# Nanobody mutants against a YegP family protein

The target was a YegP family protein from a Flavobacteriales bacterium.

Target sequence: MSTFELFRDTNNDLCFQLKTASGKVLLTSEGFESKAEAEEAIERAVSLAPEARSYERSRSEEGHGFTLQSYDGEIVATGELFATTGERDKAIEAVKDNAEEAEVVGYDR

Starting nanobody, numbered sequentially along its chain like the target: QVQLVESGGGLVQAEGSLRLSCLVSGDAVSKRMMGWYRQAPGKQREFVARIISDGKTNYADSVRGRFTISKDNSKKTLYLQMGSLQPEDTAVYYCRLQTFDGYWGQGTQVTVSS

This is the structural model for those sequences.
């Protein structure tokens, strides 16, 4: 089963990741000060994920990426970087497929 | 701290209907996204339906069009209306509060006979 998983980044900020059942990371959030803020952000991600207009595609020197954004442009979470637009677009479809069923889980540290 | 109590399961004939209820302590029904999951004998637990705090819903493909998730904030209750039931819907159905602390109900058995 896919998951929205809580973790702490290198700055000790609370973040969430959307992961597939095999553990592949699809989305990573920015840092939050509390679990409640992270949970609210997960709910926004679940609401936005089905909508094609929620995805902003990008290109940089590091590759092809995307963000999941609210309709006013606030970034909720960021996808991985890919060598091709095809791989990036498949990752967007994986977000749509996995966010629907994902179980919200805490970290074990 | 938050308690979840499922009810409404039972034995039903194919093509029949059941309504599951999940009574939730506190105000979590109004403030948090919630869902139903099920586990058939010998299988992994699977997603059935989700409702977010504003009322938007999602369904697994296997139940879309047959099942309806809903909630009543004043009664602190999550519902699953199950229609057109088939033998493959036989499972223990679990209510879940979608928070990092991870709350499951005890489950309620649904058995669909041919």
């Amino acid at each position: 089963m896919s998951t929205f998983e809580l973790f702490r980044d290198t700055n000790n900020d609370l973040c969430f990741q959307l992961k597939t059942a095999s553990g592949k990371v699809l989305l990573t959030s920015e840092g939050f000060e509390s679990k409640a803020e992270a949970e609210e952000a997960i709910e926004r991600a679940v609401s936005l994920a089905p909508e094609a207009r929620s995805y902003e595609r990008s290109r940089s020197e590091e590759g092809h990426g995307f963000t999941l954004q609210s309709y006013d442009g606030e970034i909720v979470a960021t996808g991985e970087l890919f060598a091709t637009t095809g791989e990036r677009d498949k990752a967007i479809e994986a977000v749509k497929d996995n966010a629907e069923e994902a179980e919200v889980v805490g970290y074990d540290r | 701290q938050v308690q979840l109590v499922e009810s409404g399961g039972g034995l039903v004939q194919a093509e029949g209907s059941l309504r599951l209820s999940c009574l939730v302590s506190g105000d979590a029904v109004s403030k948090r996204m919630m869902g139903w999951y099920r586990q058939a004998p010998g299988k992994q637990r699977e997603f059935v339906a989700r409702i977010i705090s504003d009322g938007k819903t999602n369904y697994a493909d296997s139940v879309r069009g047959r099942f309806t998730i809903s909630k009543d904030n004043s009664k602190k209750t999550l519902y699953l209306q199950m229609g057109s039931l088939q033998p493959e819907d036989t499972a223990v159905y679990y209510c879940r509060l979608q928070t990092f602390d991870g709350y499951w109900g005890q489950g309620t058995q649904v058995t669909v006979s041919s």

All structures and binding effects here were computed rather than measured, and they may be mistaken.

## Serine in place of Thr99

The first mutant put serine in place of the binder's Thr99, a CDR3 residue that rested against target Glu39. The replacement decreased predicted affinity. Serine only grazed target Glu39 and Val104, and binder Gln98 lost its hydrogen bond to the Val104 backbone. Threonine's methyl group may have helped position the loop.

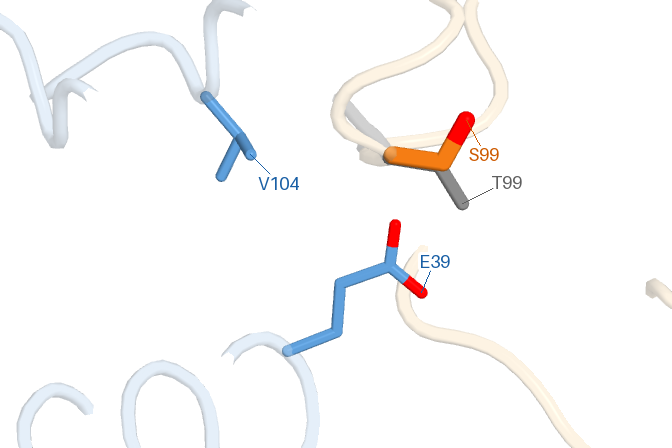
Serine in place of Thr99 near target Glu39 and Val104, with the old side chain gray, the new one orange and target residues blue. Dashes in these pictures mark polar contacts in a single prediction; the text follows the consensus of the predictions, so the two can differ.

## Isoleucine in place of Phe100

Isoleucine replaced CDR3's Phe100, which lay between the target's helix (Lys35, Ala38, Glu39, Ile42) and strands (Leu6, Val104 to Gly106). Computed binding was far weaker. No reliable pose emerged, but isoleucine probably could not fill the space occupied by the broad ring.

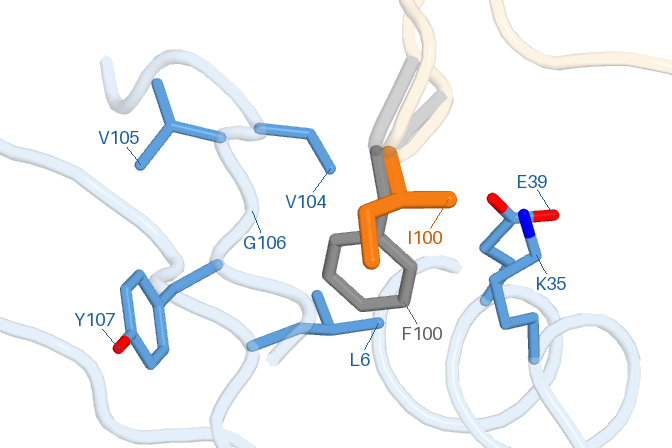
Isoleucine in place of Phe100, among target residues including Leu6, Lys35, Glu39 and Val104.

## Tyrosine in place of Arg96

Tyrosine replaced CDR3's Arg96, which formed a salt bridge with target Glu103 and a hydrogen bond to the target's Val104 backbone. In the prediction, this mutant looked like a much worse binder than the parent sequence. Its placement was uncertain, though a rigid, neutral ring plausibly suited this acidic spot poorly.

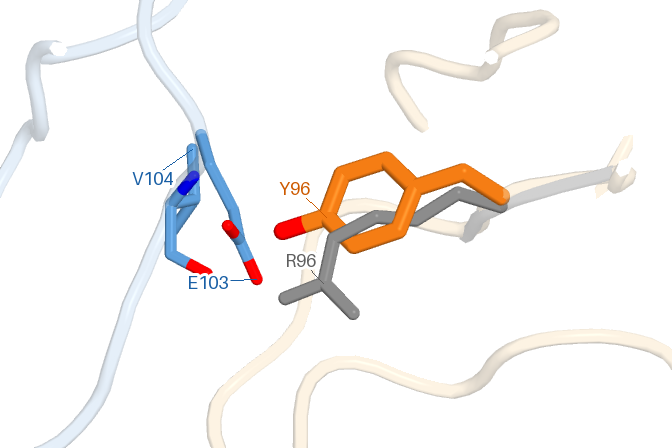
Tyrosine in place of Arg96, overlaid on the parent's pose beside target Glu103 and Val104.

## Isoleucine in place of Gln98

CDR3's Gln98 touched target Val104 and hydrogen-bonded to its backbone. Isoleucine in its place lowered modelled affinity. The packing remained, but the bond disappeared, as did contacts elsewhere with target Met1, Glu100 and Glu103. The likely cause was that a hydrocarbon side chain cannot form hydrogen bonds.

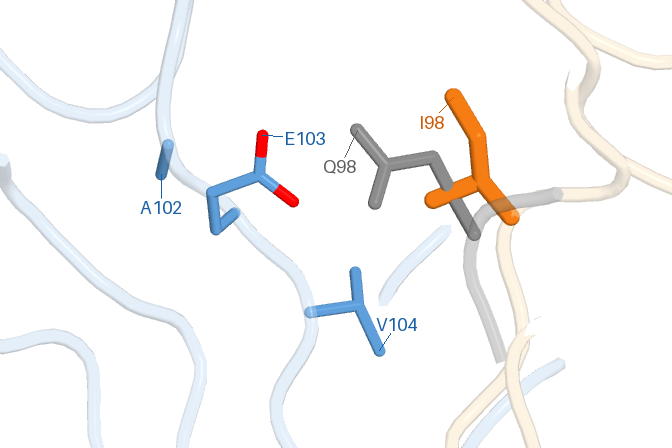
Isoleucine in place of Gln98, beside target Ala102, Glu103 and Val104.

## Leucine in place of Ile52, arginine in place of Tyr59

In CDR2, leucine replaced Ile52, which leaned on target Glu43, and arginine replaced Tyr59, which brushed target Glu100. Tighter binding was computed, and the mutant became the parent sequence.

Leu52 reached Val46 and Ser47 on the target's helix as well as Glu43, while Arg59 still hardly met Glu100. Binder Met33 also gained contact with Glu43, although binder Asp54 brought a like charge close to it. Broader helix coverage may explain the gain, but neither replacement was tested alone.

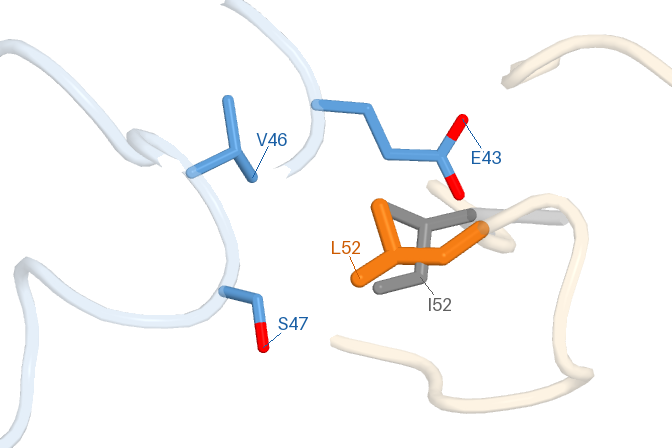
Leucine in place of Ile52, beside target Glu43, Val46 and Ser47.

## Leucine in place of Gln98

Leucine replaced binder Gln98, the hydrogen-bond partner of target Val104. The mutant was predicted to bind less well than the parent sequence. Like isoleucine, leucine kept the packing and lost the bond, again suggesting that the amide mattered. Binder Phe100 also lost its backbone bond with target Gly106.

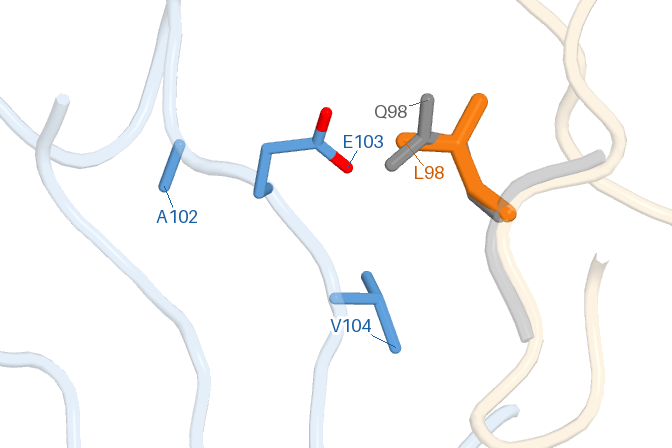
Leucine in place of Gln98, beside target Ala102, Glu103 and Val104.

## Histidine in place of Arg32

Histidine replaced CDR1's Arg32, which formed a salt bridge with target Glu39. The replacement increased predicted affinity and was carried forward. His32 only skimmed Glu39, so the contacts did not explain the gain.

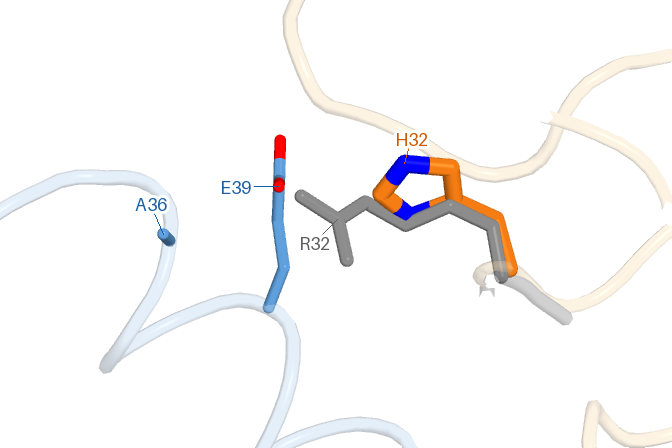
Histidine in place of Arg32, near target Ala36 and Glu39.

## Tyrosine in place of Thr99, leucine in place of Asp101

In CDR3, tyrosine replaced Thr99, which touched target Glu39, and leucine replaced Asp101, which formed a salt bridge with target Lys35. The calculation gave far weaker binding, with no dependable pose. Added bulk, the lost charge or both could have been responsible.

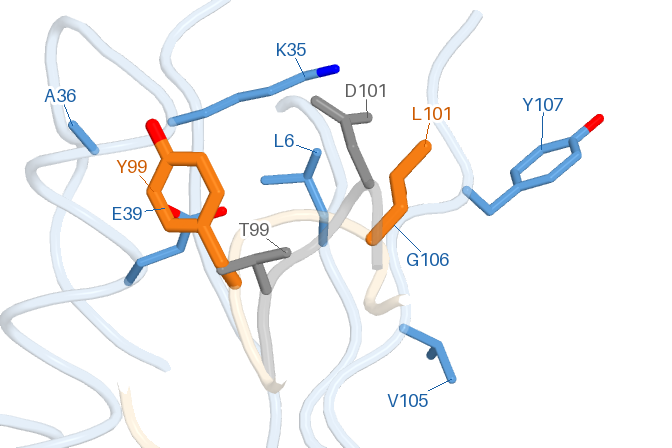
Tyrosine and leucine in place of Thr99 and Asp101, overlaid on the parent's pose near target Lys35, Glu39 and Gly106.

## Alanine in place of Asn58

Alanine replaced CDR2's Asn58, which sat against target Glu100. As modelled, the mutant looked like a better binder, and it became the parent sequence.

Ala58 scarcely reached Glu100, but binder Arg50 traded bonds to the target's Ala99 and Glu100 backbone for a salt bridge with Glu100. Binder Tyr37 and Gln98 gained hydrogen bonds to the target's Ala102 backbone, while binder Met33 stopped packing against target Glu43. The smaller side chain may have let its neighbours settle differently.

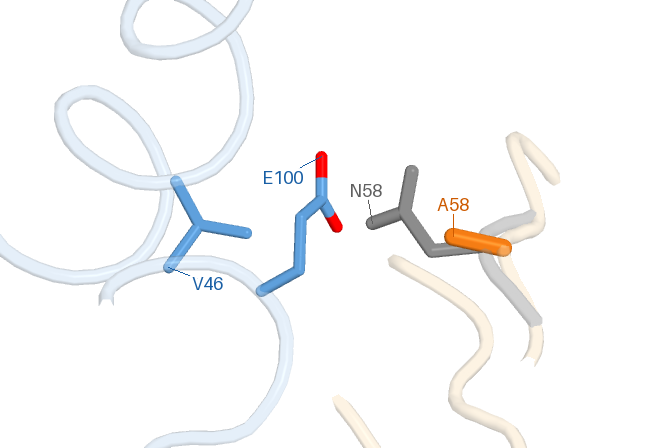
Alanine in place of Asn58, near target Val46 and Glu100.

## Tyrosine in place of Ser53, asparagine in place of Phe100

Tyrosine replaced CDR2's Ser53, which hydrogen-bonded to target Glu43, and asparagine replaced binder Phe100 between the target's helix and strands. Together they sharply reduced expected affinity. The complex could not be modelled with confidence. Losing the ring was a likely contributor, given the earlier isoleucine mutant at position 100, but tyrosine's share was unknown.

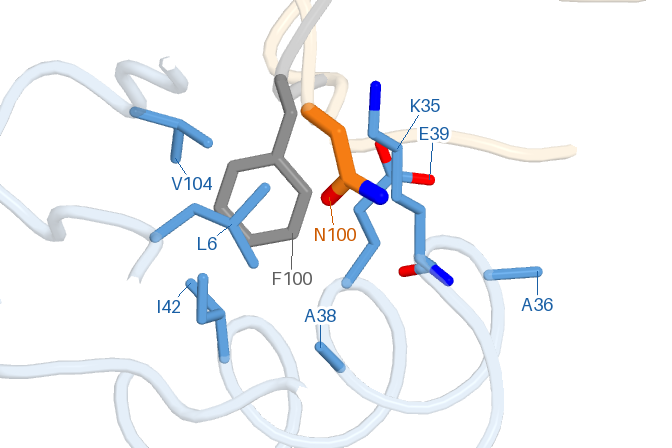
Asparagine in place of Phe100, overlaid on the parent's pose near target Leu6, Lys35, Glu39 and Ile42.

## Lysine in place of Arg96

Lysine replaced binder Arg96, the partner of target Glu103 and Val104. Computed binding was essentially unaltered, and the parent sequence kept arginine. Lysine lost the salt bridge but still touched Glu103 and bonded to the Val104 backbone. A long, positive hydrogen-bond donor apparently sufficed where tyrosine had not.

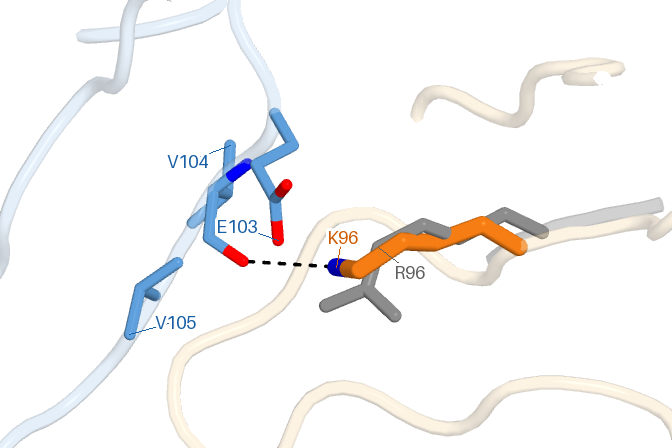
Lysine in place of Arg96, beside target Glu103, Val104 and Val105.

## Glycine in place of Ala58

Glycine replaced binder Ala58, which made only glancing contact with target Glu100. This mutant was predicted to be a better binder than the parent sequence and took its place.

Gly58 remained marginal to the interface. Elsewhere, framework Arg45 left target Met1 and took over the salt bridge to target Glu103 from binder Arg96, while binder Tyr37 gained contact with Glu103. At target Glu43, binder Met33 packed again and binder Asp54's like charge was no longer close. Glycine's small size or flexibility may have allowed these shifts.

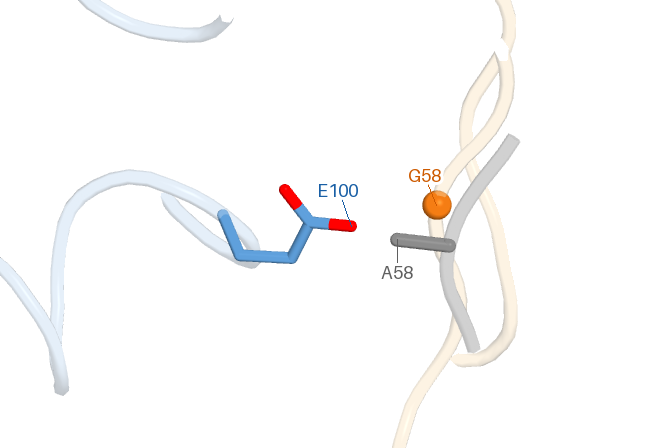
Glycine in place of Ala58, near target Glu100.

## Phenylalanine in place of Ser53

Binder Ser53 hydrogen-bonded to target Glu43 through both backbone and side chain. Phenylalanine in its place decreased predicted affinity. The ring lay against Glu43 and the backbone bond survived, but the side-chain bond vanished, along with framework links to target Ala102 and Glu103. A hydroxyl probably suited the carboxylate better than a nonpolar ring did.

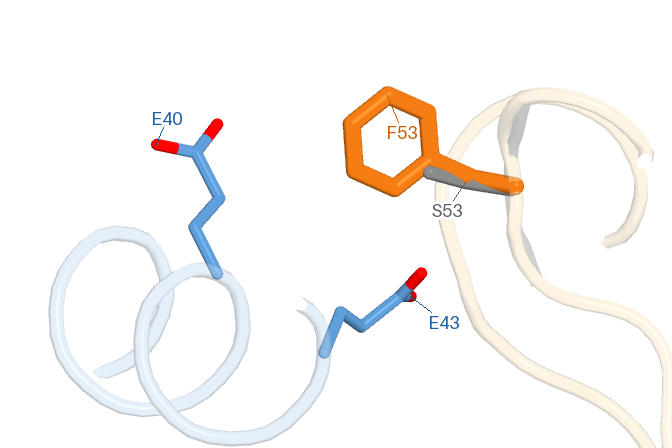
Phenylalanine in place of Ser53, beside target Glu40 and Glu43.

## Asparagine in place of Thr99, tryptophan in place of Asp101

Asparagine replaced binder Thr99, still against target Glu39, and tryptophan replaced binder Asp101, by now only brushing target Lys35. Much weaker binding was computed. Neither new residue made more than slight contact, and binder Phe100 lost its contact with target Leu14. Changing both of the ring's neighbours may have disturbed its seating.

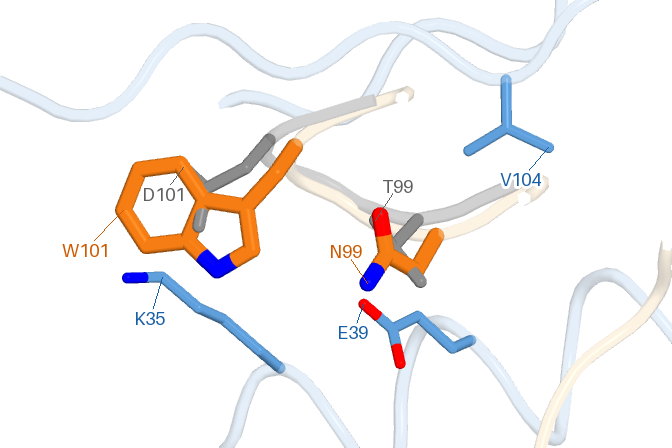
Asparagine and tryptophan in place of Thr99 and Asp101, near target Lys35, Glu39 and Val104.

## Aspartate in place of Gln98

Aspartate replaced binder Gln98, which now bonded to the target's backbone at Ala102 and Val104. The modelled mutant looked like a far worse binder than the parent sequence. Those bonds disappeared, as did binder Tyr37's bonds to the target's backbone, although binder Arg50 gained some. Aspartate is shorter and lacks an amide donor, and its charge was probably unwelcome near target Glu103.

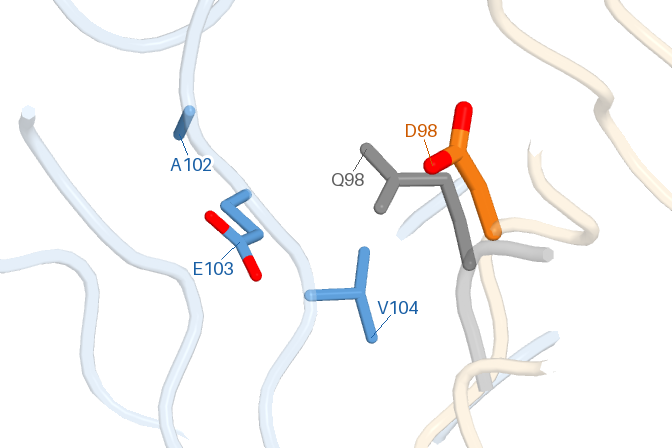
Aspartate in place of Gln98, beside target Ala102, Glu103 and Val104.

## Methionine in place of Leu52, valine in place of Thr99

Methionine replaced binder Leu52, which covered target Glu43, Val46 and Ser47, and valine replaced binder Thr99 against target Glu39. The pair greatly decreased predicted affinity. Both new residues kept those partners, and gains and losses elsewhere were mixed, so the contacts offered no clear explanation.

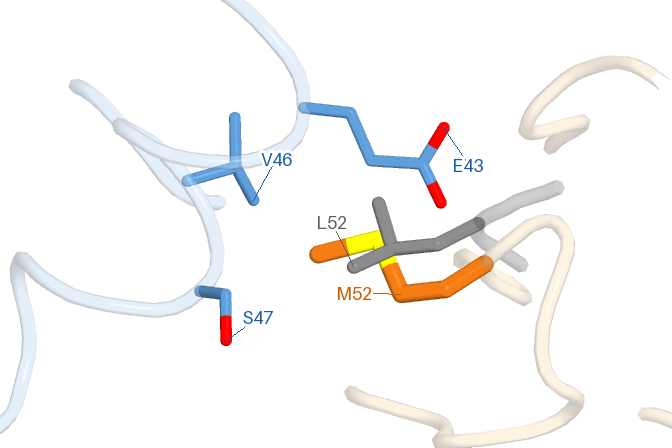
Methionine in place of Leu52, beside target Glu43, Val46 and Ser47.

## The final design

The best design came from the Gly58 mutant and was predicted to bind far better than the start, with a confidently modelled interface. It carried histidine in place of Arg32, leucine in place of Ile52, glycine in place of Asn58 and arginine in place of Tyr59.

Final sequence: QVQLVESGGGLVQAEGSLRLSCLVSGDAVSKHMMGWYRQAPGKQREFVARILSDGKTGRADSVRGRFTISKDNSKKTLYLQMGSLQPEDTAVYYCRLQTFDGYWGQGTQVTVSS

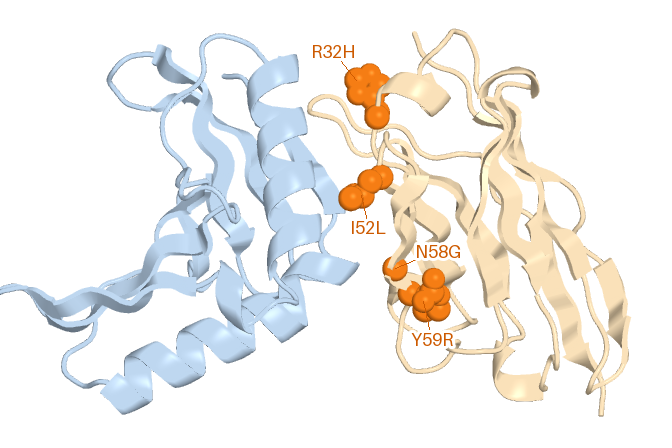
The whole final complex, with the target pale blue, the binder pale orange and side chains that differ from the start as orange spheres.

## What this target wants from a binder

The predictions favored keeping the binder's CDR3 intact: a phenylalanine ring at 100 between the target's helix and strands, threonine at 99, and glutamine at 98 to hydrogen-bond with the target's backbone. Position 96 accepted either arginine or lysine beside target Glu103. Binder Met33, Tyr37 and Arg50 also supported the interface but were never varied.

In CDR2, they favored serine's hydroxyl at 53 facing target Glu43, a minimal residue at 58, and leucine at 52 along the helix, introduced together with arginine at 59. In CDR1, histidine outperformed arginine at 32 despite giving up a salt bridge.

They disfavored removing the ring at binder position 100, putting hydrophobic or acidic side chains at 98, adding aromatic rings at 53 or 96, and replacing 99 and 101 together.